# Fitting a minibinder to a proactivator polypeptide

How does a small helical protein grip a patch of greasy side chains with polar and charged groups around its rim? It must cover the hydrocarbon without crowding it, and supply partners for the polar groups it takes away from water. That was the problem posed by a putative proactivator polypeptide from Calanoida, whose sequence here may represent a single domain.

Target: MLRLFLLSCLFAAAVANNSDARNELTCEICVDIVTDIDNWITSDSTEDEIVHNVEQLCVTLGSLISGFEAICKAFIEAQLPNIIEGIVENNLNPLEVCTNIGVCP

Starting 64-residue minibinder: SIPPKILAIIQFGSITAGNLFEKAEREGSEEVRRQGEKFQEATEDFIKENLDEEQIEELKEIMN

A model of the two together, with the target as the first chain:
């Protein structure tokens, strides 16, 4: 039903990669989230504080865009260790982190 | 038509889920696959919450 069609469409859209404007917005979502994380890391926040602040960021974004909280939280669960390592160990800026994730060119 | 920000969020979820599934196969990781499935489910729920039937048909055309 809808889940089967959406699954196929989601993969096809990722492969098609058709609009530069859409890719720019997708990249901006990642960069905005990672920039906030970078600011918290450079403010000497502990990892527990960063997790809490990121969860609050996801709640705030979800209040602005219905349903985005779940996407935001799934992203953080999957990527937060990589984001922290990229910033702390490899001195990556948010754009470089998001390029490594694959949402920025 | 679909608002550009909504489409960008759908694309963000789709790209991230696809990358996680590829990583899970490469590493043989059940945890990474589960993370990809969470993304896929969250993205499907987002689509249902934000798009009506006409917009979902438009989304299918864009992706085909």
């Amino acid at each position: 039903m809808l889940r089967l069609f959406l699954l196929s469409c989601l993969f096809a859209a990722a492969v098609a990669n058709n609009s530069d404007a859409r890719n720019e917005l997708t990249c901006e979502i990642c960069v905005d989230i990672v920039t906030d994380i970078d600011n918290w890391i450079t403010s000497d926040s502990t990892e527990d504080e960063i997790v809490h602040n990121v969860e609050q960021l996801c709640v705030t974004l979800g209040s602005l865009i219905s349903g985005f909280e779940a996407i935001c939280k799934a992203f953080i669960e999957a990527q937060l260790p990589n984001i922290i390592e990229g910033i702390v160990e490899n001195n990556l800026n948010p754009l470089e982190v998001c390029t490594n994730i694959g949402v920025c060119p | 038509s679909i608002p550009p920000k909504i489409l960008a969020i759908i694309q963000f979820g789709s790209i991230t889920a696809g990358n996680l599934f590829e990583k899970a196969e490469r590493e043989g990781s059940e945890e990474v696959r589960r993370q990809g499935e969470k993304f896929q489910e969250a993205t499907e729920d987002f689509i249902k919450e934000n798009l009506d039937e006409e917009q979902i048909e438009e989304l299918k055309e864009i992706m085909n």

Every structure and binding outcome here was computed, and none was measured.

The binder first met the target through two helices. On helix 1, Phe12 lay among target residues including Ile29, Ile71 and Phe75. Helix 2 ran from the target's Glu77 to its loop around Ser66. Each variant was built on, and compared with, the best design so far, which we call the baseline. Swaps always refer to binder residues.

## Along the two contact helices

The Ala8→Lys variant was predicted to bind more weakly than the baseline. On helix 1, Ala8 had rested against the target's Leu25, with a backbone hydrogen bond to Thr26. The variant could not be placed reliably, so we can only infer that a long, charged chain suited this close approach poorly.

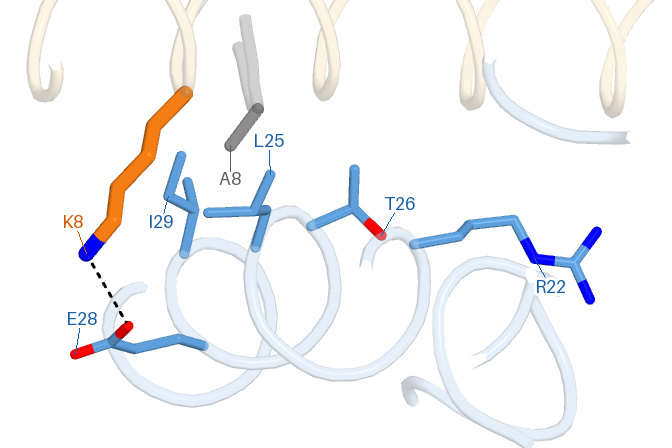
Ala8→Lys near target Arg22, Leu25 and Thr26, with the old side chain gray, the new one orange and target residues blue, as in all close-ups. Dashes in these pictures mark polar contacts in a single prediction; only those that persist from model to model count as bonds in the text.

Gln35→Tyr + Lys38→Leu was expected to leave the binder far less able to bind. On helix 2, Gln35 had touched the target's Ala78, and Lys38 had formed a salt bridge with Glu77. No dependable arrangement emerged. Leucine cannot make that bridge, but the bulky tyrosine may also have contributed.

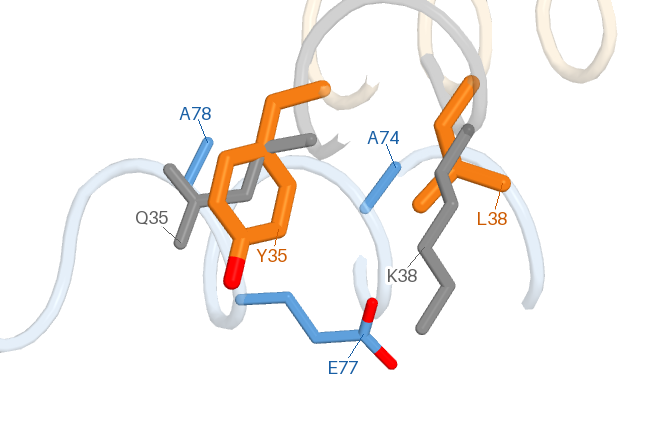
Gln35→Tyr + Lys38→Leu beside target Ala74, Glu77 and Ala78.

Scoring placed Leu7→Arg + Ile9→Leu far below the baseline. Leu7 had leaned on the target's Arg22, and Ile9 on Ile29, Ile65 and Phe68. The new complex was too uncertain to read. Repulsion between arginines or a poorer shape at position 9 could have been responsible.

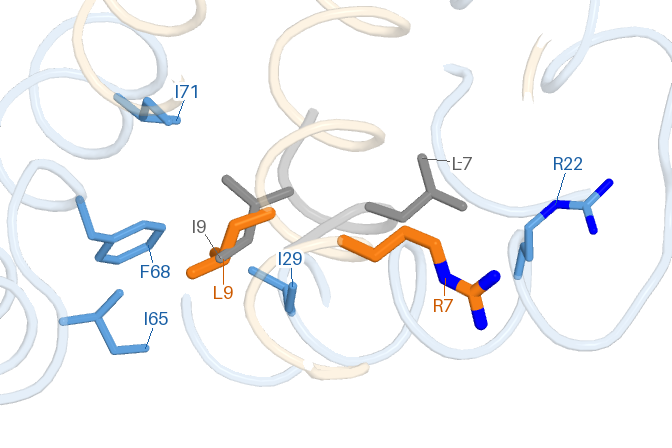
Leu7→Arg + Ile9→Leu with target Arg22, Ile29, Ile65 and Phe68.

## Helix 1 and the helices behind it

Judged against the baseline, the modelled hold of Lys5→Ile + Lys23→Glu was far firmer. Near the start of helix 1, Lys5 had only grazed the target's Leu25, whereas isoleucine nestled against Cys9, Leu25 and Ile65. Binder Pro4 also reached target Ala16. At the other end, Lys23 had brushed Asn82, and glutamate made no lasting contact. Added hydrophobic burial seemed the likelier cause, though neither swap was tested alone. Both were carried forward.

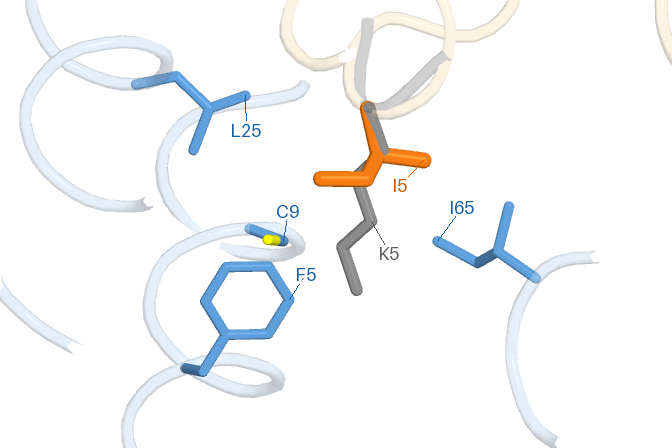
Lys5→Ile near target Phe5, Cys9, Leu25 and Ile65, with the old binder laid onto the new pose.

In this model, Thr16→Ile + Glu61→Arg appeared to leave the binder better at binding. Thr16 had skimmed the target's Phe75 and Val103; isoleucine settled against both and added Ile101, although binder Gln11 lost its packing with Thr26. Position 61, on helix 3, had no persistent target contact either way. Replacing a hydroxyl with hydrocarbon plausibly suited the greasy patch, but a charge effect could not be excluded. This pair joined the baseline.

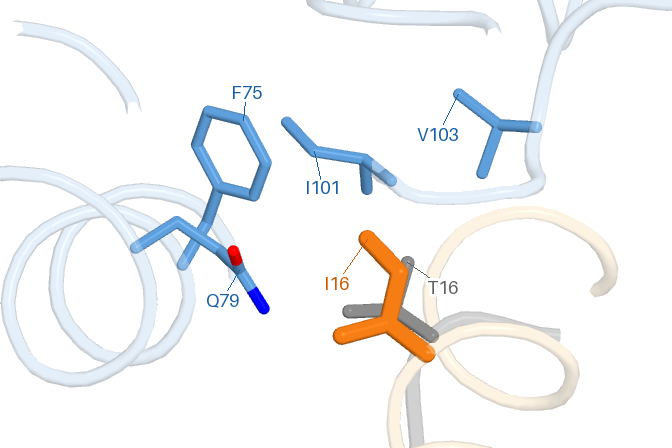
Thr16→Ile among target Phe75, Gln79, Ile101 and Val103.

## Around the target's Ile71 and Phe75

Phe39→Leu was a large predicted gain for binding, and was kept. On helix 2, the ring had lain against the target's Ala74 and Phe75, while leucine met Ile71 and Ala74. Binder Gln11 also regained its packing with Thr26 as Phe12 gave up that contact. Perhaps the smaller side chain let the helices seat more comfortably.

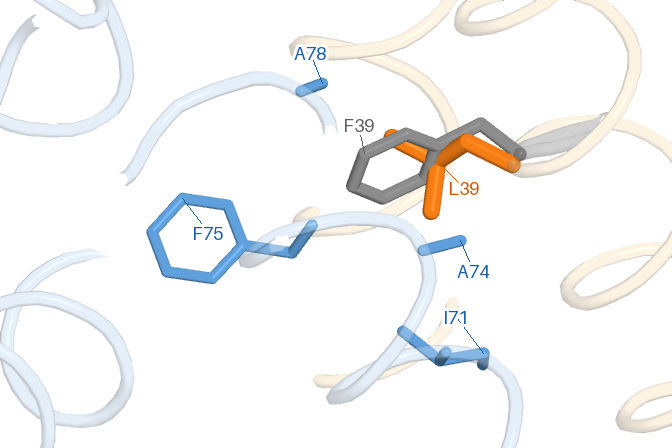
Phe39→Leu facing target Ile71, Ala74, Phe75 and Ala78.

The same substitution on helix 1, Phe12→Leu, was computed to bind more weakly than the baseline. Phenylalanine had spanned the target's Ile29, Cys30, Ile71 and Phe75, while leucine touched only Thr26 and Val103. This hollow apparently needed the ring's reach.

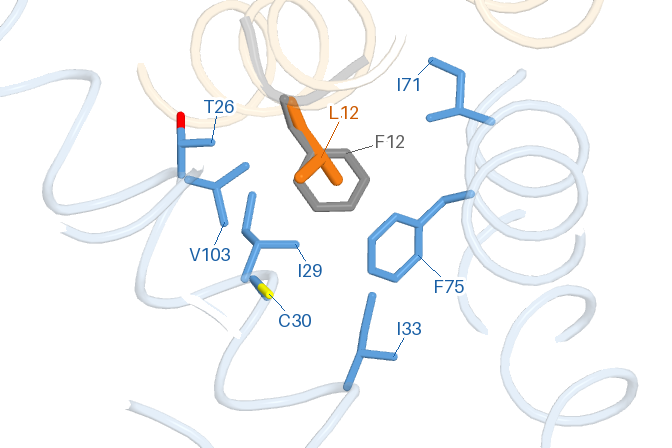
Phe12→Leu amid target Thr26, Ile29, Cys30, Ile71, Phe75 and Val103.

## The edges near Arg22 and the Ser66 loop

Leu7→Val + Ile62→Met was expected to leave the binder about as able to bind as before. Valine preserved the contact with the target's Arg22, and methionine on helix 3 brushed that arginine as lightly as isoleucine had. The baseline stood.

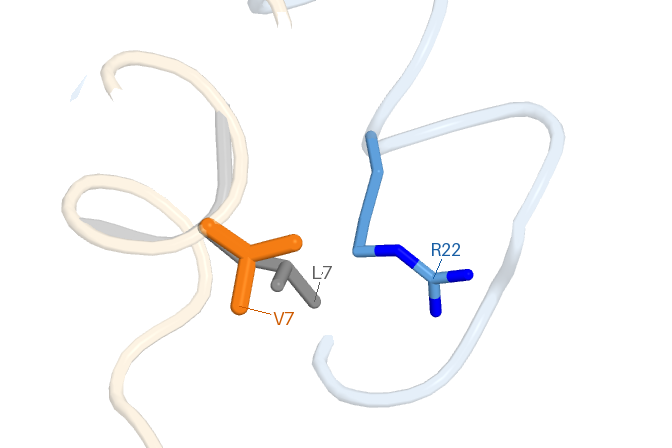
Leu7→Val next to target Arg22.

Scoring put Asn50→Phe + Ile62→Arg far below the baseline. On helix 2, Asn50 had hydrogen-bonded to the backbone of target Ser66. Phenylalanine lay against Ile65 and Ser66 but could not supply that bond, and Arg62 lost the faint contact with Arg22. The binder's Gln11 also lost its bond to Asn23, and Phe46 its contact with Phe68. Covering a backbone group without a partner may have been costly, though the arginine could share the blame.

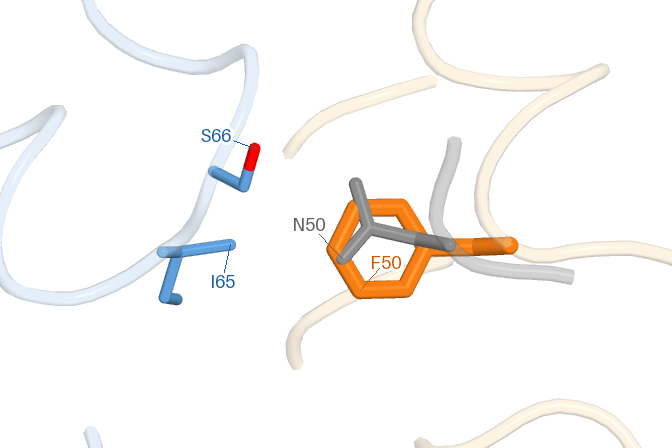
Asn50→Phe beside target Ile65 and Ser66.

The modelled hold of Thr43→Tyr + Glu49→Ala, both on helix 2, was neither firmer nor looser than the baseline's. Tyrosine made fuller contact with the target's Ile71, and binder Ile5 with Ile65, but alanine gave up hydrogen bonds to Ser66 and the Gly67 backbone. The changes may have cancelled, or each mattered little. Neither swap was kept.

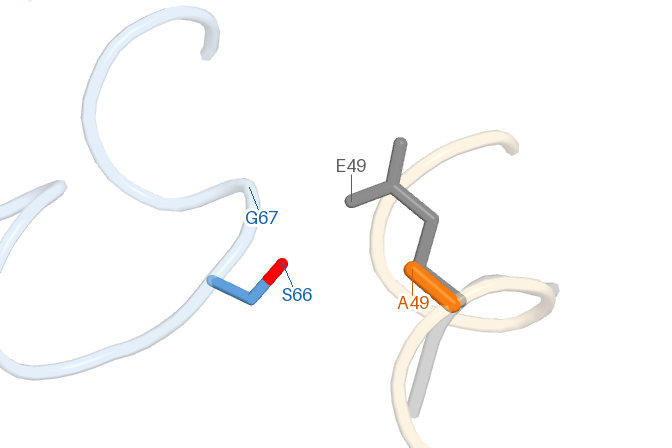
Glu49→Ala near target Ser66 and Gly67.

In this model, Phe46→Leu left binding essentially unchanged, and was not adopted. On helix 2, leucine retained the target's Gly67, Phe68 and Ile71 but lost Ile65 and Ser66, while binder Ile6 picked up Ile65. A smaller hydrophobic residue seemed sufficient here.

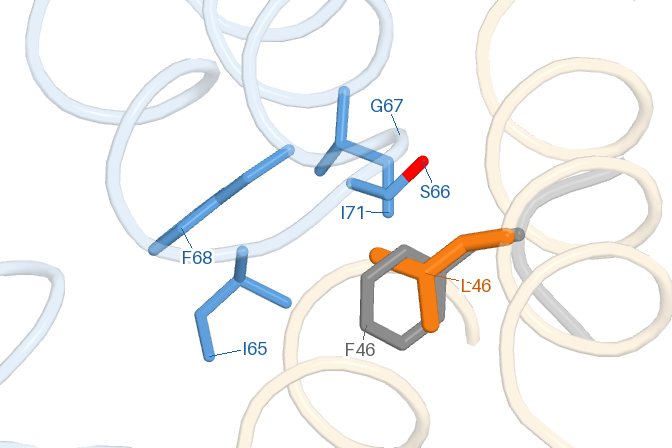
Phe46→Leu against target Ile65, Ser66, Gly67, Phe68 and Ile71.

## The inner face of helix 1

Ala8→Pro was a predicted loss for binding. Proline kept both the contact with target Leu25 and the backbone bond to Thr26, so the contacts did not explain the result. Proline lacks a backbone NH and may have strained the helix.

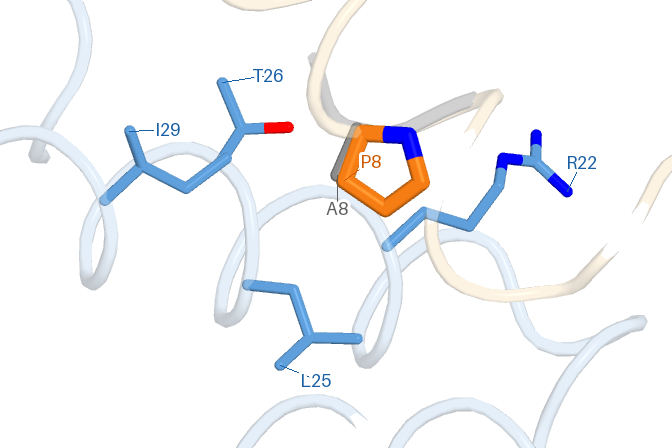
Ala8→Pro near target Arg22, Leu25, Thr26 and Ile29.

Next came Ile9→Trp, computed to bind more weakly than the baseline. Isoleucine had touched the target's Ile65 and Phe68. Tryptophan reached Ile29, Leu61, Phe68 and Ile71, while binder Ile6 gained Ile65 and Phe68. More contact did not mean a better fit, possibly because the large ring crowded the site.

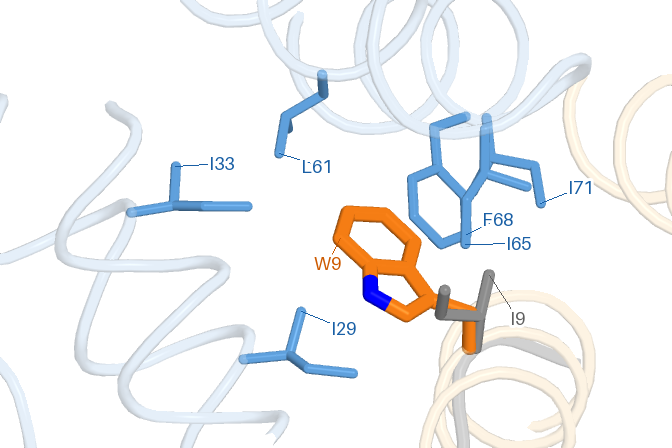
Ile9→Trp among target Ile29, Leu61, Ile65, Phe68 and Ile71.

Pro4→Ile + Ile16→Val was expected to leave binding much as it was. Pro4 had skirted the target's Asn17 and Leu25, whereas isoleucine met Ala21, Arg22 and Leu25. Val16 kept Phe75 but lost Ile101 and Val103, the latter taken up by binder Phe12. Gains may have offset losses, and the baseline remained.

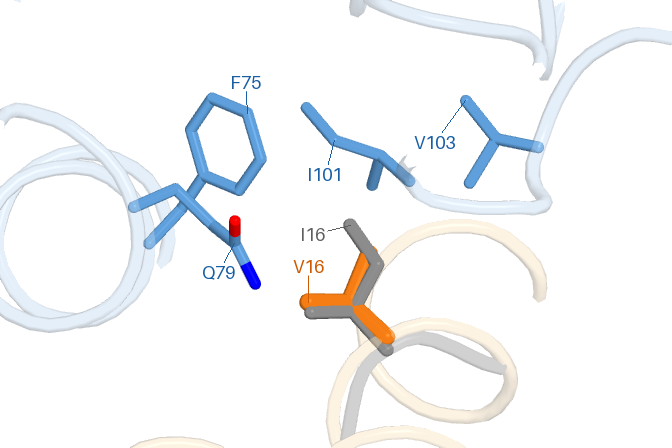
Ile16→Val with target Phe75, Gln79, Ile101 and Val103.

## Across both helices

Scoring placed Ile5→Val + Phe46→Arg far below the baseline. In that baseline, Ile5 only lightly touched the target's Leu25, Ile29 and Ile65, while Phe46 covered Ile65 through Phe68 and Ile71. The variant had no trustworthy placement. Since leucine had been tolerated at 46, a charge on this greasy patch was the likelier culprit, though unproven.

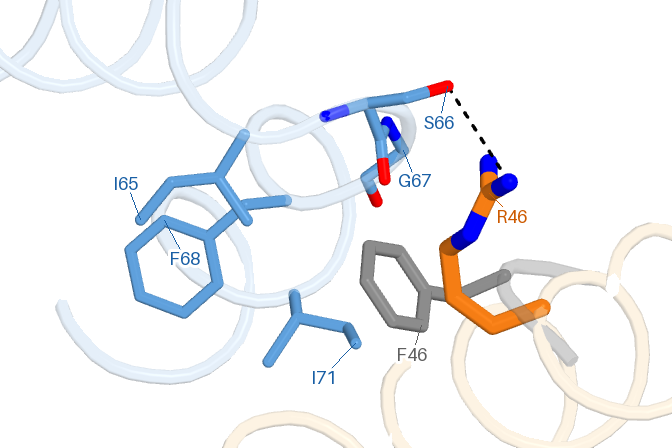
Phe46→Arg by target Ile65, Ser66, Gly67, Phe68 and Ile71.

Judged against the baseline, the predicted hold of Leu7→Ile + Ile15→Val was about the same. These conservative helix 1 swaps preserved their contacts with the target's Arg22 and Val103, respectively, and binder Ile5 drew closer to Ile65. Neither was retained.

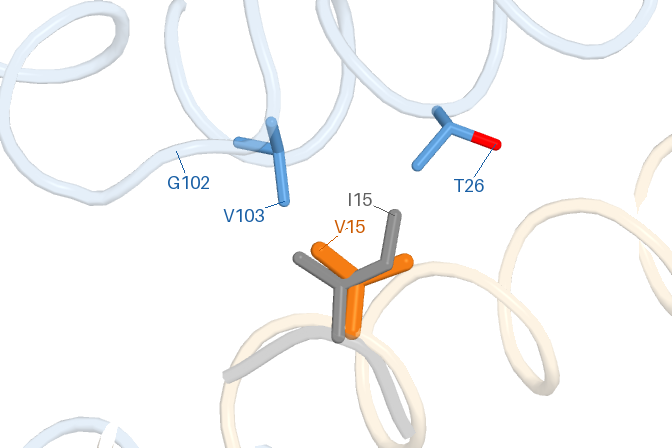
Ile15→Val near target Thr26, Gly102 and Val103.

In this model, Ile6→Phe + Lys38→Arg appeared no better or worse at binding, and was set aside. On helix 1, the ring turned a glancing contact with target Ile65 into a fuller one, while binder Phe46 lost Phe68. Arginine maintained the salt bridge to Glu77, suggesting that either positive residue could serve.

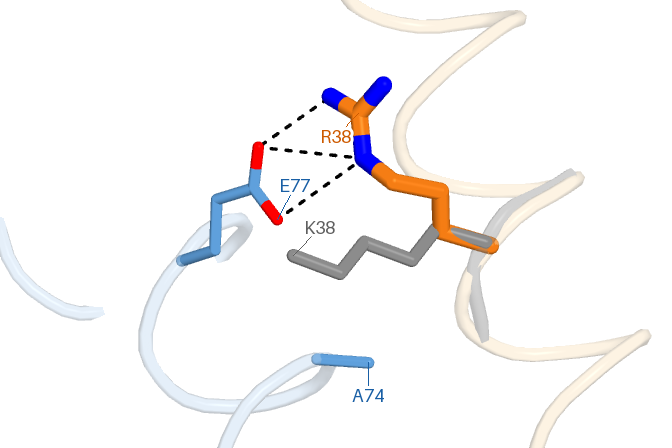
Lys38→Arg beside target Ala74 and Glu77.

## What this target wants

The best design carried Lys5→Ile + Thr16→Ile + Lys23→Glu + Phe39→Leu + Glu61→Arg. It was predicted to bind far better than the start, with a confidently modelled interface.

Final binder: SIPPIILAIIQFGSIIAGNLFEEAEREGSEEVRRQGEKLQEATEDFIKENLDEEQIEELKRIMN

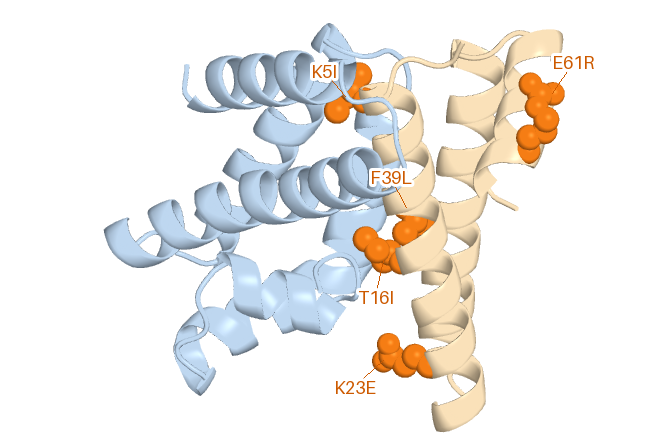
The whole final complex, with the target pale blue, the binder pale orange and side chains that differ from the start as orange spheres.

The predictions favored a hydrophobic face sized position by position. On the binder, that meant alanine at 8, isoleucine at 9, phenylalanine at 12, leucine at 39, and phenylalanine or leucine at 46. Aliphatic residues at 5 and 16 also looked useful, although each arrived with a second swap. Positions 7 and 15 accepted similar aliphatic residues.

Around the rim, the favored designs kept Gln11 bonded near the target's Thr26, Asn19 and Asn50 bonded to the backbones of Ile101 and Ser66, and a positive residue at 38 facing Glu77, though none of these was tested alone.

The predictions argued against lysine or proline at 8, tryptophan at 9 and shrinking Phe12. Less certainly, they disfavored arginine at 7 or 46, and trading the polar contacts at 38 or 50 for hydrocarbon.